Biochemist: Which surface does this nanobody cover on NAA10, the catalytic subunit of N-terminal acetyltransferase A?

The target sequence is: MVCIRRATVDDLLAMQACNLMCLPENYQMKYYLYHILSWPQLLYVAEDYNGRIVGYVLAKMEEESNECHGHITSLAVLRTHRKLGLATKLMTAAQAAMEQVYEAEYVSLHVRRSNRAAFNLYTETLGYKINDVEAKYYADGEDAYDMRKNLKGKQNHHHAHGHHHHHGGGCCSGDAKVVETAQAVDGKAVSK

The starting binder is: QVQLQESGGGSVQPGGSLTLSCAASGYTSSTRILGWFRQAPGKENEGVAAILDSNGRTTYADSVKGRFTISRDNAKDTVYLRMNSLKPEDTAIYYCASFEPPRGLSRFKDYWGQGTQVTVSS

Modelled complex:
Amino acid sequence: MVCIRRATVDDLLAMQACNLMCLPENYQMKYYLYHILSWPQLLYVAEDYNGRIVGYVLAKMEEESNECHGHITSLAVLRTHRKLGLATKLMTAAQAAMEQVYEAEYVSLHVRRSNRAAFNLYTETLGYKINDVEAKYYADGEDAYDMRKNLKGKQNHHHAHGHHHHHGGGCCSGDAKVVETAQAVDGKAVSK
Amino acid sequence: QVQLQESGGGSVQPGGSLTLSCAASGYTSSTRILGWFRQAPGKENEGVAAILDSNGRTTYADSVKGRFTISRDNAKDTVYLRMNSLKPEDTAIYYCASFEPPRGLSRFKDYWGQGTQVTVSS
């Protein structure tokens, strides 16, 4: 039995622990604090029946973009709990909040070109499309797909989508540097 | 240059109250986390309370929830920590801090005050 819920400040250490077990891209605690204070509705955890955090999504709104959009900073599910639809549920909760609370027009993320499972999740299950390929985006030199999904009512997904989502107005200003910011939080991140 | 100056520390008996103030100057951005941290002798620095300047949202350490309140005067660059029901365990040097999130490829910019002593003893 795994429940998807909004994260609280008490979850941040467990989210970081899950991140450390799942991904080479790690973040300082103050970056988690920045996320939860700035966009508390965009952080979700998957919690098992013992209260253990087995997955999370860390997401934000772009502050310095001329466009109103969200960004998925990090998504992870422990290997023991994969293939249960948890990643889809976490992403869906964050994306719904981006649209409903912040009126985001689209959401973006980066994914390793070699990560076929994540790529298939984003394209086949979640409806993301490739926007760009960013060479040597990751610290080890691997390229990333820059991917986007529209959240507002252009009717791009009349059939599978089916729900009446809100359209958004403007966000805080800024640009797409937020992606690099998520990678650069501790100062050892790859510069691109 | 960001400058932070704490005041309001002192000695109180258990169950007493104090309010700390942190005067801030030199900010060029409203996107920052303002916080109170404390360090007891021989212990690591720990977070007590934080507030995000841009929206006023707050968070607290479990050990102080319900007893301490962080607040900010929007018209003056001053952050407060109201401390009620003080315990001997709250004895520490209390520091005001400001953290500016990364812009582009930079790190967080951390600014710290000099600290103010709070002593709770019978």

Structural biologist: Mainly a helix displaying the target's L33, Y34 and L37, with its charged K30 and E64 nearby. Numbering is sequential along each chain, not by antibody convention. Every structure and binding outcome here is computed, not measured.

Biochemist: The starting binder is our reference. The first mutant changes R to F at position 57, P to N at 102 and R to Y at 103. Is predicted binding up, down or flat?

Structural biologist: R57 hydrogen-bonds to the target backbone at L37 and S38, R103 pairs with target E64, and P102 has no regular partner. Binding is predicted to go down. No reliable pose emerges, perhaps because aromatic rings cannot replace the arginines' polar interactions.

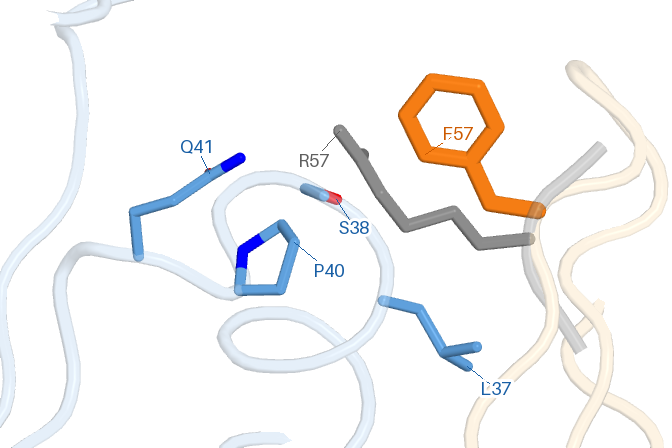
R to F at position 57 near target L37, S38 and P40, with the old side chain gray, the new orange and target residues blue. Throughout, dashed lines are the polar contacts of just the one model drawn; the description keeps to bonds found in a majority of the models.

Biochemist: Can L to N at position 52, with P to D at 102, out-bind the reference?

Structural biologist: L52, in CDR2, rests against target L37 and S38. The mutant is predicted to fall short. Its placement is uncertain; polar asparagine may suit that leucine surface poorly.

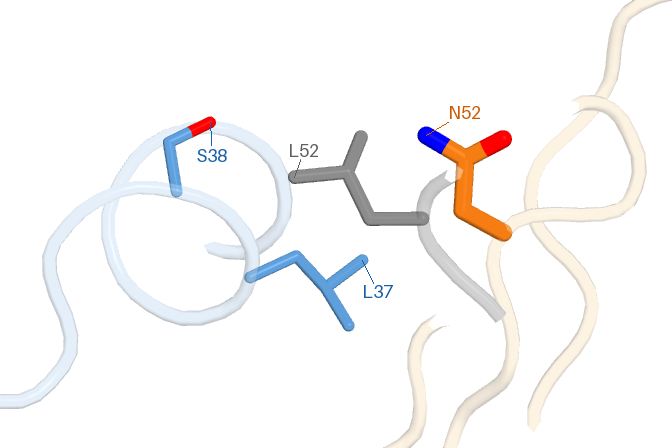
L to N at position 52, beside target L37 and S38.

Biochemist: Do I to M at position 33, R to W at 57 and G to L at 104 leave affinity intact?

Structural biologist: I33, in CDR1, meets target L33, Y34 and L37; R57 holds the target backbone, and G104 lacks a consistent contact. Predicted affinity drops. Without a dependable pose, crowding is only a guess.

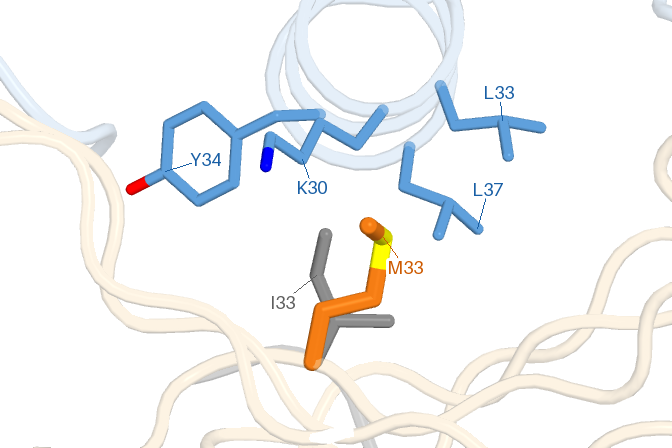
I to M at position 33, among target K30, L33, Y34 and L37.

Biochemist: Is R to V at position 103, with D to G at 110, a predicted improvement?

Structural biologist: These CDR3 residues form salt bridges with target E64 and K30, respectively. The prediction is a step backward. No clear arrangement emerges, plausibly because both charge pairs are gone.

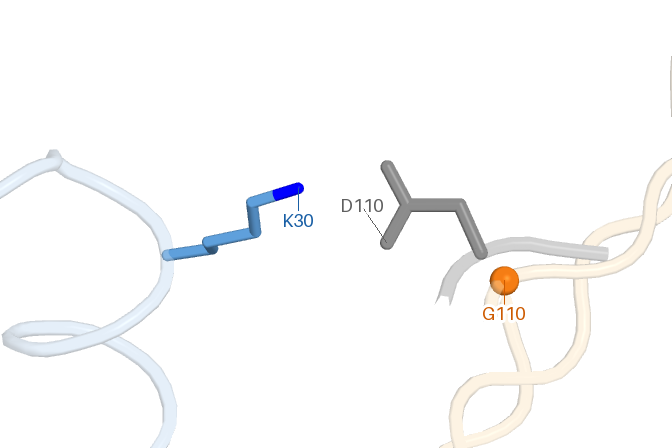
D to G at position 110, overlaid on the reference pose near target K30.

Biochemist: Should I expect S to G at position 30, A to Y at 50 and P to R at 101 to alter binding?

Structural biologist: S30 has no stable contact, A50 grazes target L33 and L37, and P101 leans on target Y34. Expect much better binding. The pose shifts: Y50 covers target V9, L33 and L37, R101 skims target Y31 and Y34, and G30 stays uninvolved. Binder R107 and F108 also engage target Q28. Tyrosine may fill a hydrophobic gap, though its contribution isn't isolated. This becomes the reference.

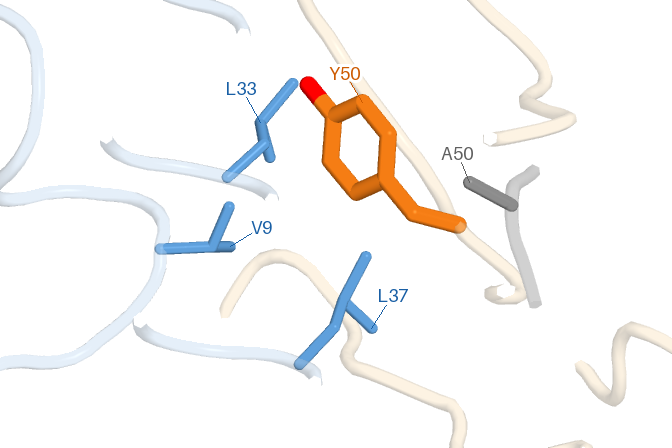
A to Y at position 50, beside target V9, L33 and L37.

Biochemist: Up, down or flat for R to Q at position 57, F to W at 99 and L to F at 105?

Structural biologist: R57 still bonds to the target backbone, F99 contacts target K30 and L33, and L105 brushes target D175. Predicted binding goes sharply down. In a shifted pose, W99 keeps the same partners, F105 has none, and Q57 only grazes target L37. Losing the backbone bonds probably matters.

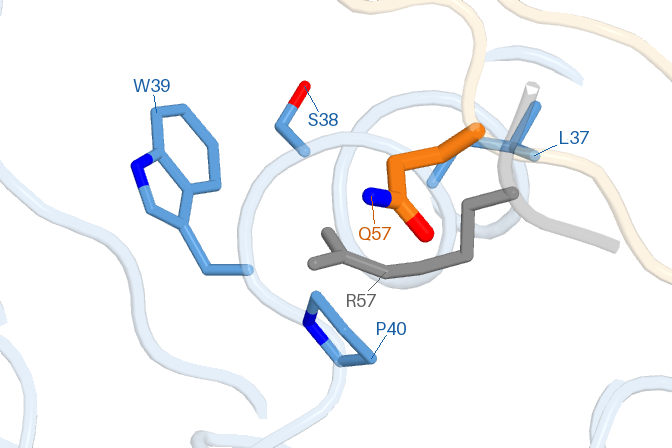
R to Q at position 57, near target L37 through P40.

Biochemist: Can T to L at position 59, with K to D at 109, beat the reference?

Structural biologist: T59 touches target V9 and L37; K109 has no lasting contact. The prediction falls short. L59 adds target I36 and D109 stays free, but binder Y50, F99 and R107 each lose contacts, possibly outweighing gains elsewhere.

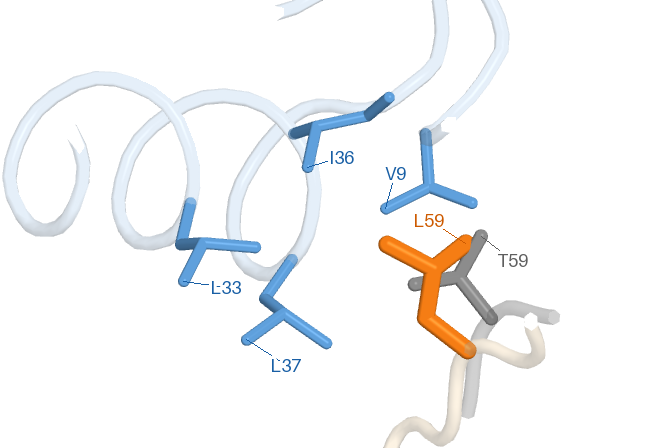
T to L at position 59, near target V9, I36 and L37.

Biochemist: Does affinity survive I to V at position 33 and F to R at 99?

Structural biologist: Both original residues lie against the target helix, sharing its L33. Predicted affinity drops steeply, with no trustworthy pose. Valine may leave a gap, and arginine may repel target K30.

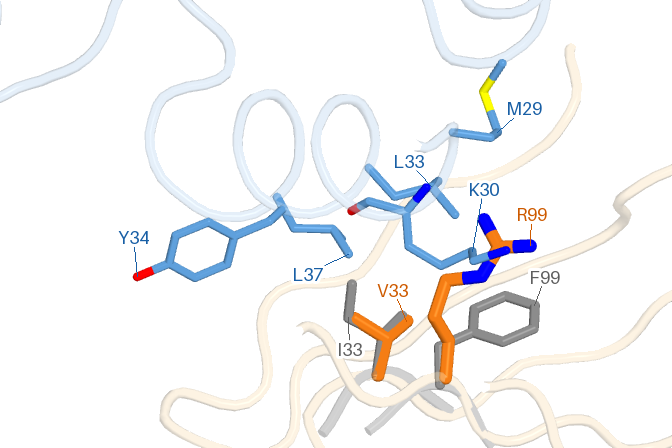
I to V at position 33 and F to R at 99, overlaid on the reference pose near target K30, L33, Y34 and L37.

Biochemist: Is T to L at position 59, with F to N at 108, an improvement?

Structural biologist: T59 meets target V9 and L37. F108 lies against target K30 and Y31, its backbone bonding to target Q28. Yes, a predicted improvement, and our new reference. L59 reaches target I36, N108 makes a backbone hydrogen bond to target K30, and binder R101 now bonds to target Y34 and pairs with E63. Since L59 also appears in a losing mutant, its companion change seems to matter, perhaps by resettling CDR3.

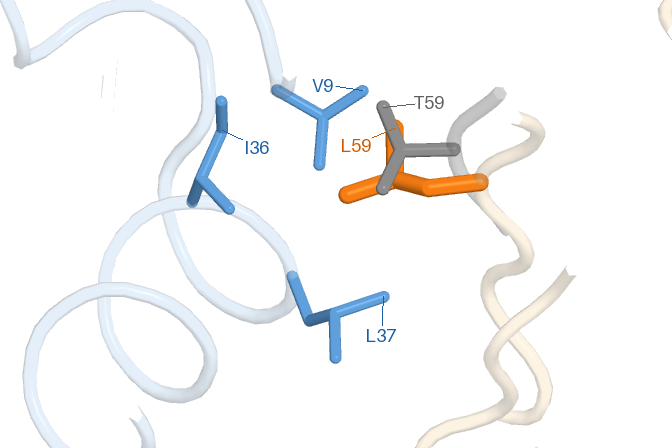
T to L at position 59, beside target V9, I36 and L37.

Biochemist: Should Y to A at position 50 and L to T at 59 alter binding?

Structural biologist: Together, Y50 and L59 cover target V9, L33, I36 and L37. Expect much worse binding. A50 hardly reaches the target and T59 loses target I36, suggesting that covering this hydrophobic patch is valuable.

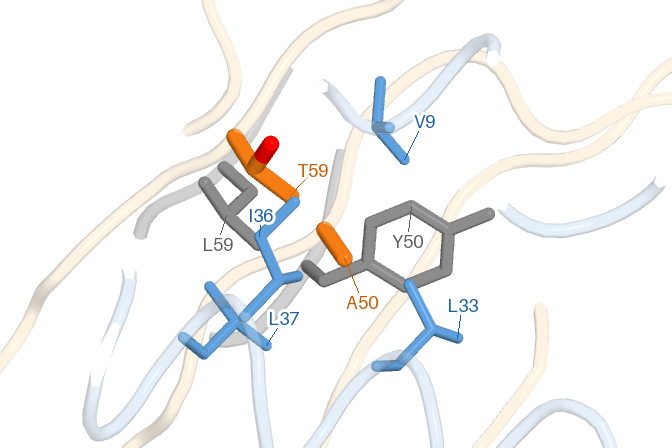
Y to A at position 50 and L to T at 59, near target V9, L33, I36 and L37.

Biochemist: Which way does binding move with L to T at position 59 and D to T at 110?

Structural biologist: L59 sits on that patch, and D110 pairs with target K30. Far down, by prediction. The pose is unresolved; lost hydrophobic bulk and lost charge could both contribute.

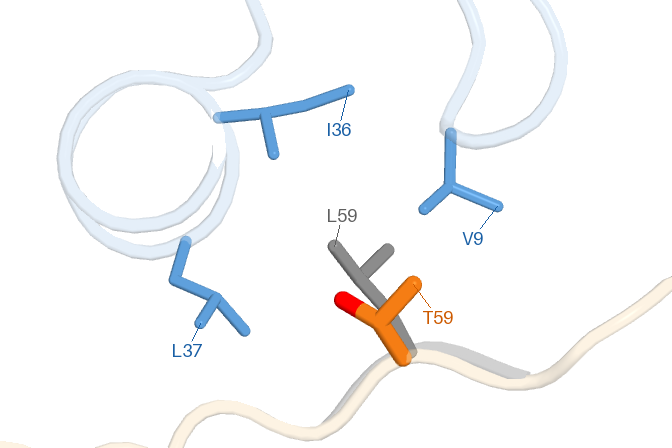
L to T at position 59, overlaid on the reference pose near target V9, I36 and L37.

Biochemist: Can I to R at position 33, with Y to R at 50, out-bind the reference?

Structural biologist: I33 and Y50 both press on target L33 and L37. The mutant is predicted to fall far short, without a settled pose. Burying positive charges against leucines is probably costly.

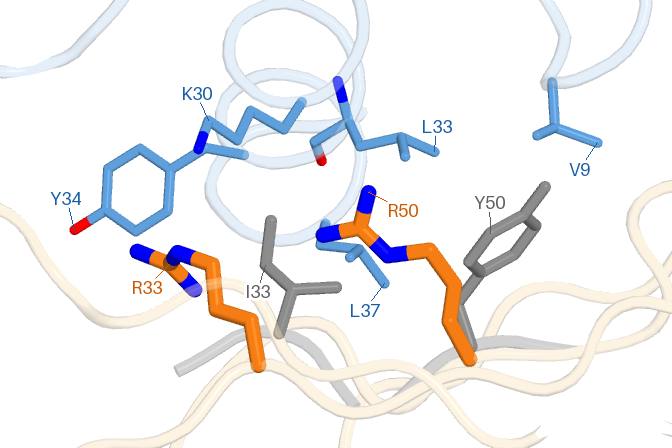
I to R at position 33 and Y to R at 50, overlaid on the reference pose near target V9, L33, Y34 and L37.

Biochemist: Do I to F at position 33 and N to D at 55 preserve affinity?

Structural biologist: I33 contacts target L33, Y34 and L37, while N55 bonds to that L37's backbone. Predicted affinity falls greatly. The binder sits differently: F33 trades target Y34 for K30, and D55 disengages. The ring may be too bulky, and aspartate lacks asparagine's hydrogen-bond donor.

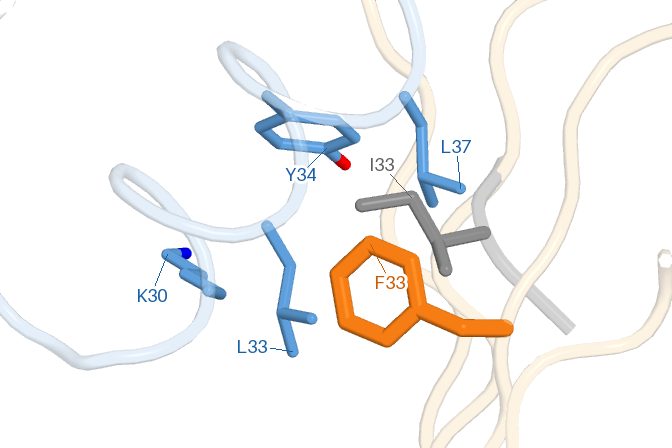
I to F at position 33, among target K30, L33, Y34 and L37.

Biochemist: Do N to T at position 55, G to L at 104 and S to A at 106 improve on the reference?

Structural biologist: N55 makes that backbone bond, G104 skims target Y27 and Y31, and S106 brushes target Q28. The prediction is a large step backward. L104 meets target Y27 and V178, but T55 and A106 lack partners, and binder L105 leaves target E25 and Y27. Those losses may outweigh the new packing.

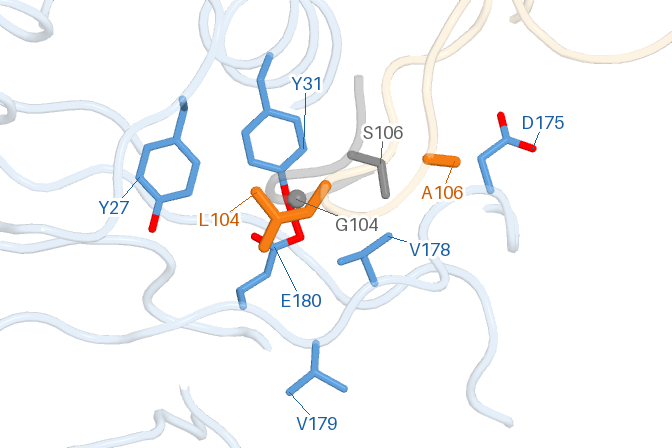
G to L at position 104 and S to A at 106, near target Y27, Y31 and V178.

Biochemist: Should L to I at position 52 and R to L at 107 leave binding intact?

Structural biologist: L52 nestles against target Y34, L37 and S38; R107 just reaches target Q28. Expect much weaker binding. There is no credible pose, so contacts cannot explain it.

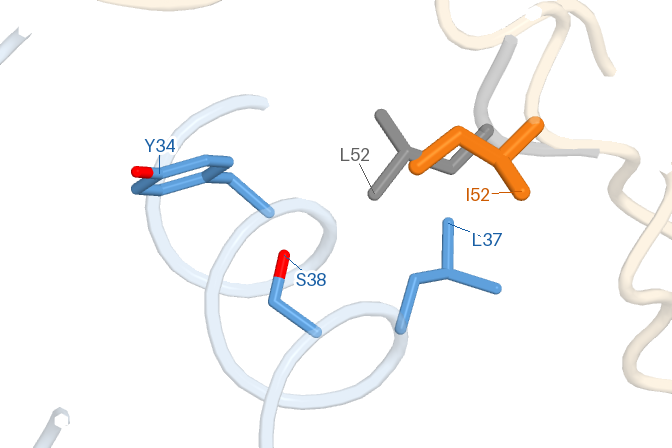
L to I at position 52, near target Y34, L37 and S38.

Biochemist: With L to I at position 52 and N to S at 108, does it bind more or less avidly?

Structural biologist: L52 has those same partners, and N108's backbone bonds to target K30. Less avidly, by prediction. S108 keeps that bond and adds another, but I52 loses target S38. Isoleucine's earlier branching may fit less well.

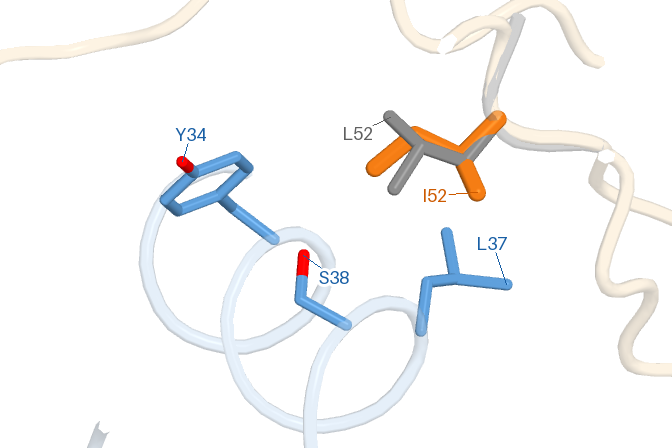
L to I at position 52, beside target Y34, L37 and S38.

Biochemist: Which design comes out best overall?

Structural biologist: The one carrying S to G at position 30, A to Y at 50, T to L at 59, P to R at 101 and F to N at 108. It is predicted to bind far better than the start, with a confidently modelled interface.

Its sequence is: QVQLQESGGGSVQPGGSLTLSCAASGYTSGTRILGWFRQAPGKENEGVAYILDSNGRTLYADSVKGRFTISRDNAKDTVYLRMNSLKPEDTAIYYCASFERPRGLSRNKDYWGQGTQVTVSS

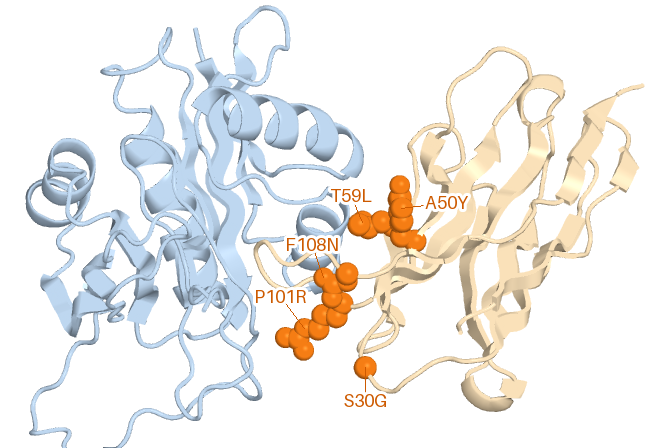
The final complex, with the target pale blue, the binder pale orange and side chains differing from the start as orange spheres.

Biochemist: What does this target want from a binder?

Structural biologist: The predictions favor hydrophobic cover around target L33 and L37: isoleucine at binder position 33, tyrosine at 50, and leucines at 52 and 59. Beside these, they favor hydrogen-bond donors, N55 and R57, facing the backbone at the target helix's end. In CDR3, they favor complementary charges, with R101, R103 and D110 meeting target E63, E64 and K30, while F99 and N108 also engage that lysine.

They disfavor charging or shrinking the hydrophobic residues, removing the donors and breaking the salt bridges. Even conservative substitutions at 33 and 52 appear only in losing mutants. Because every mutant combines changes, each position's preference remains an inference.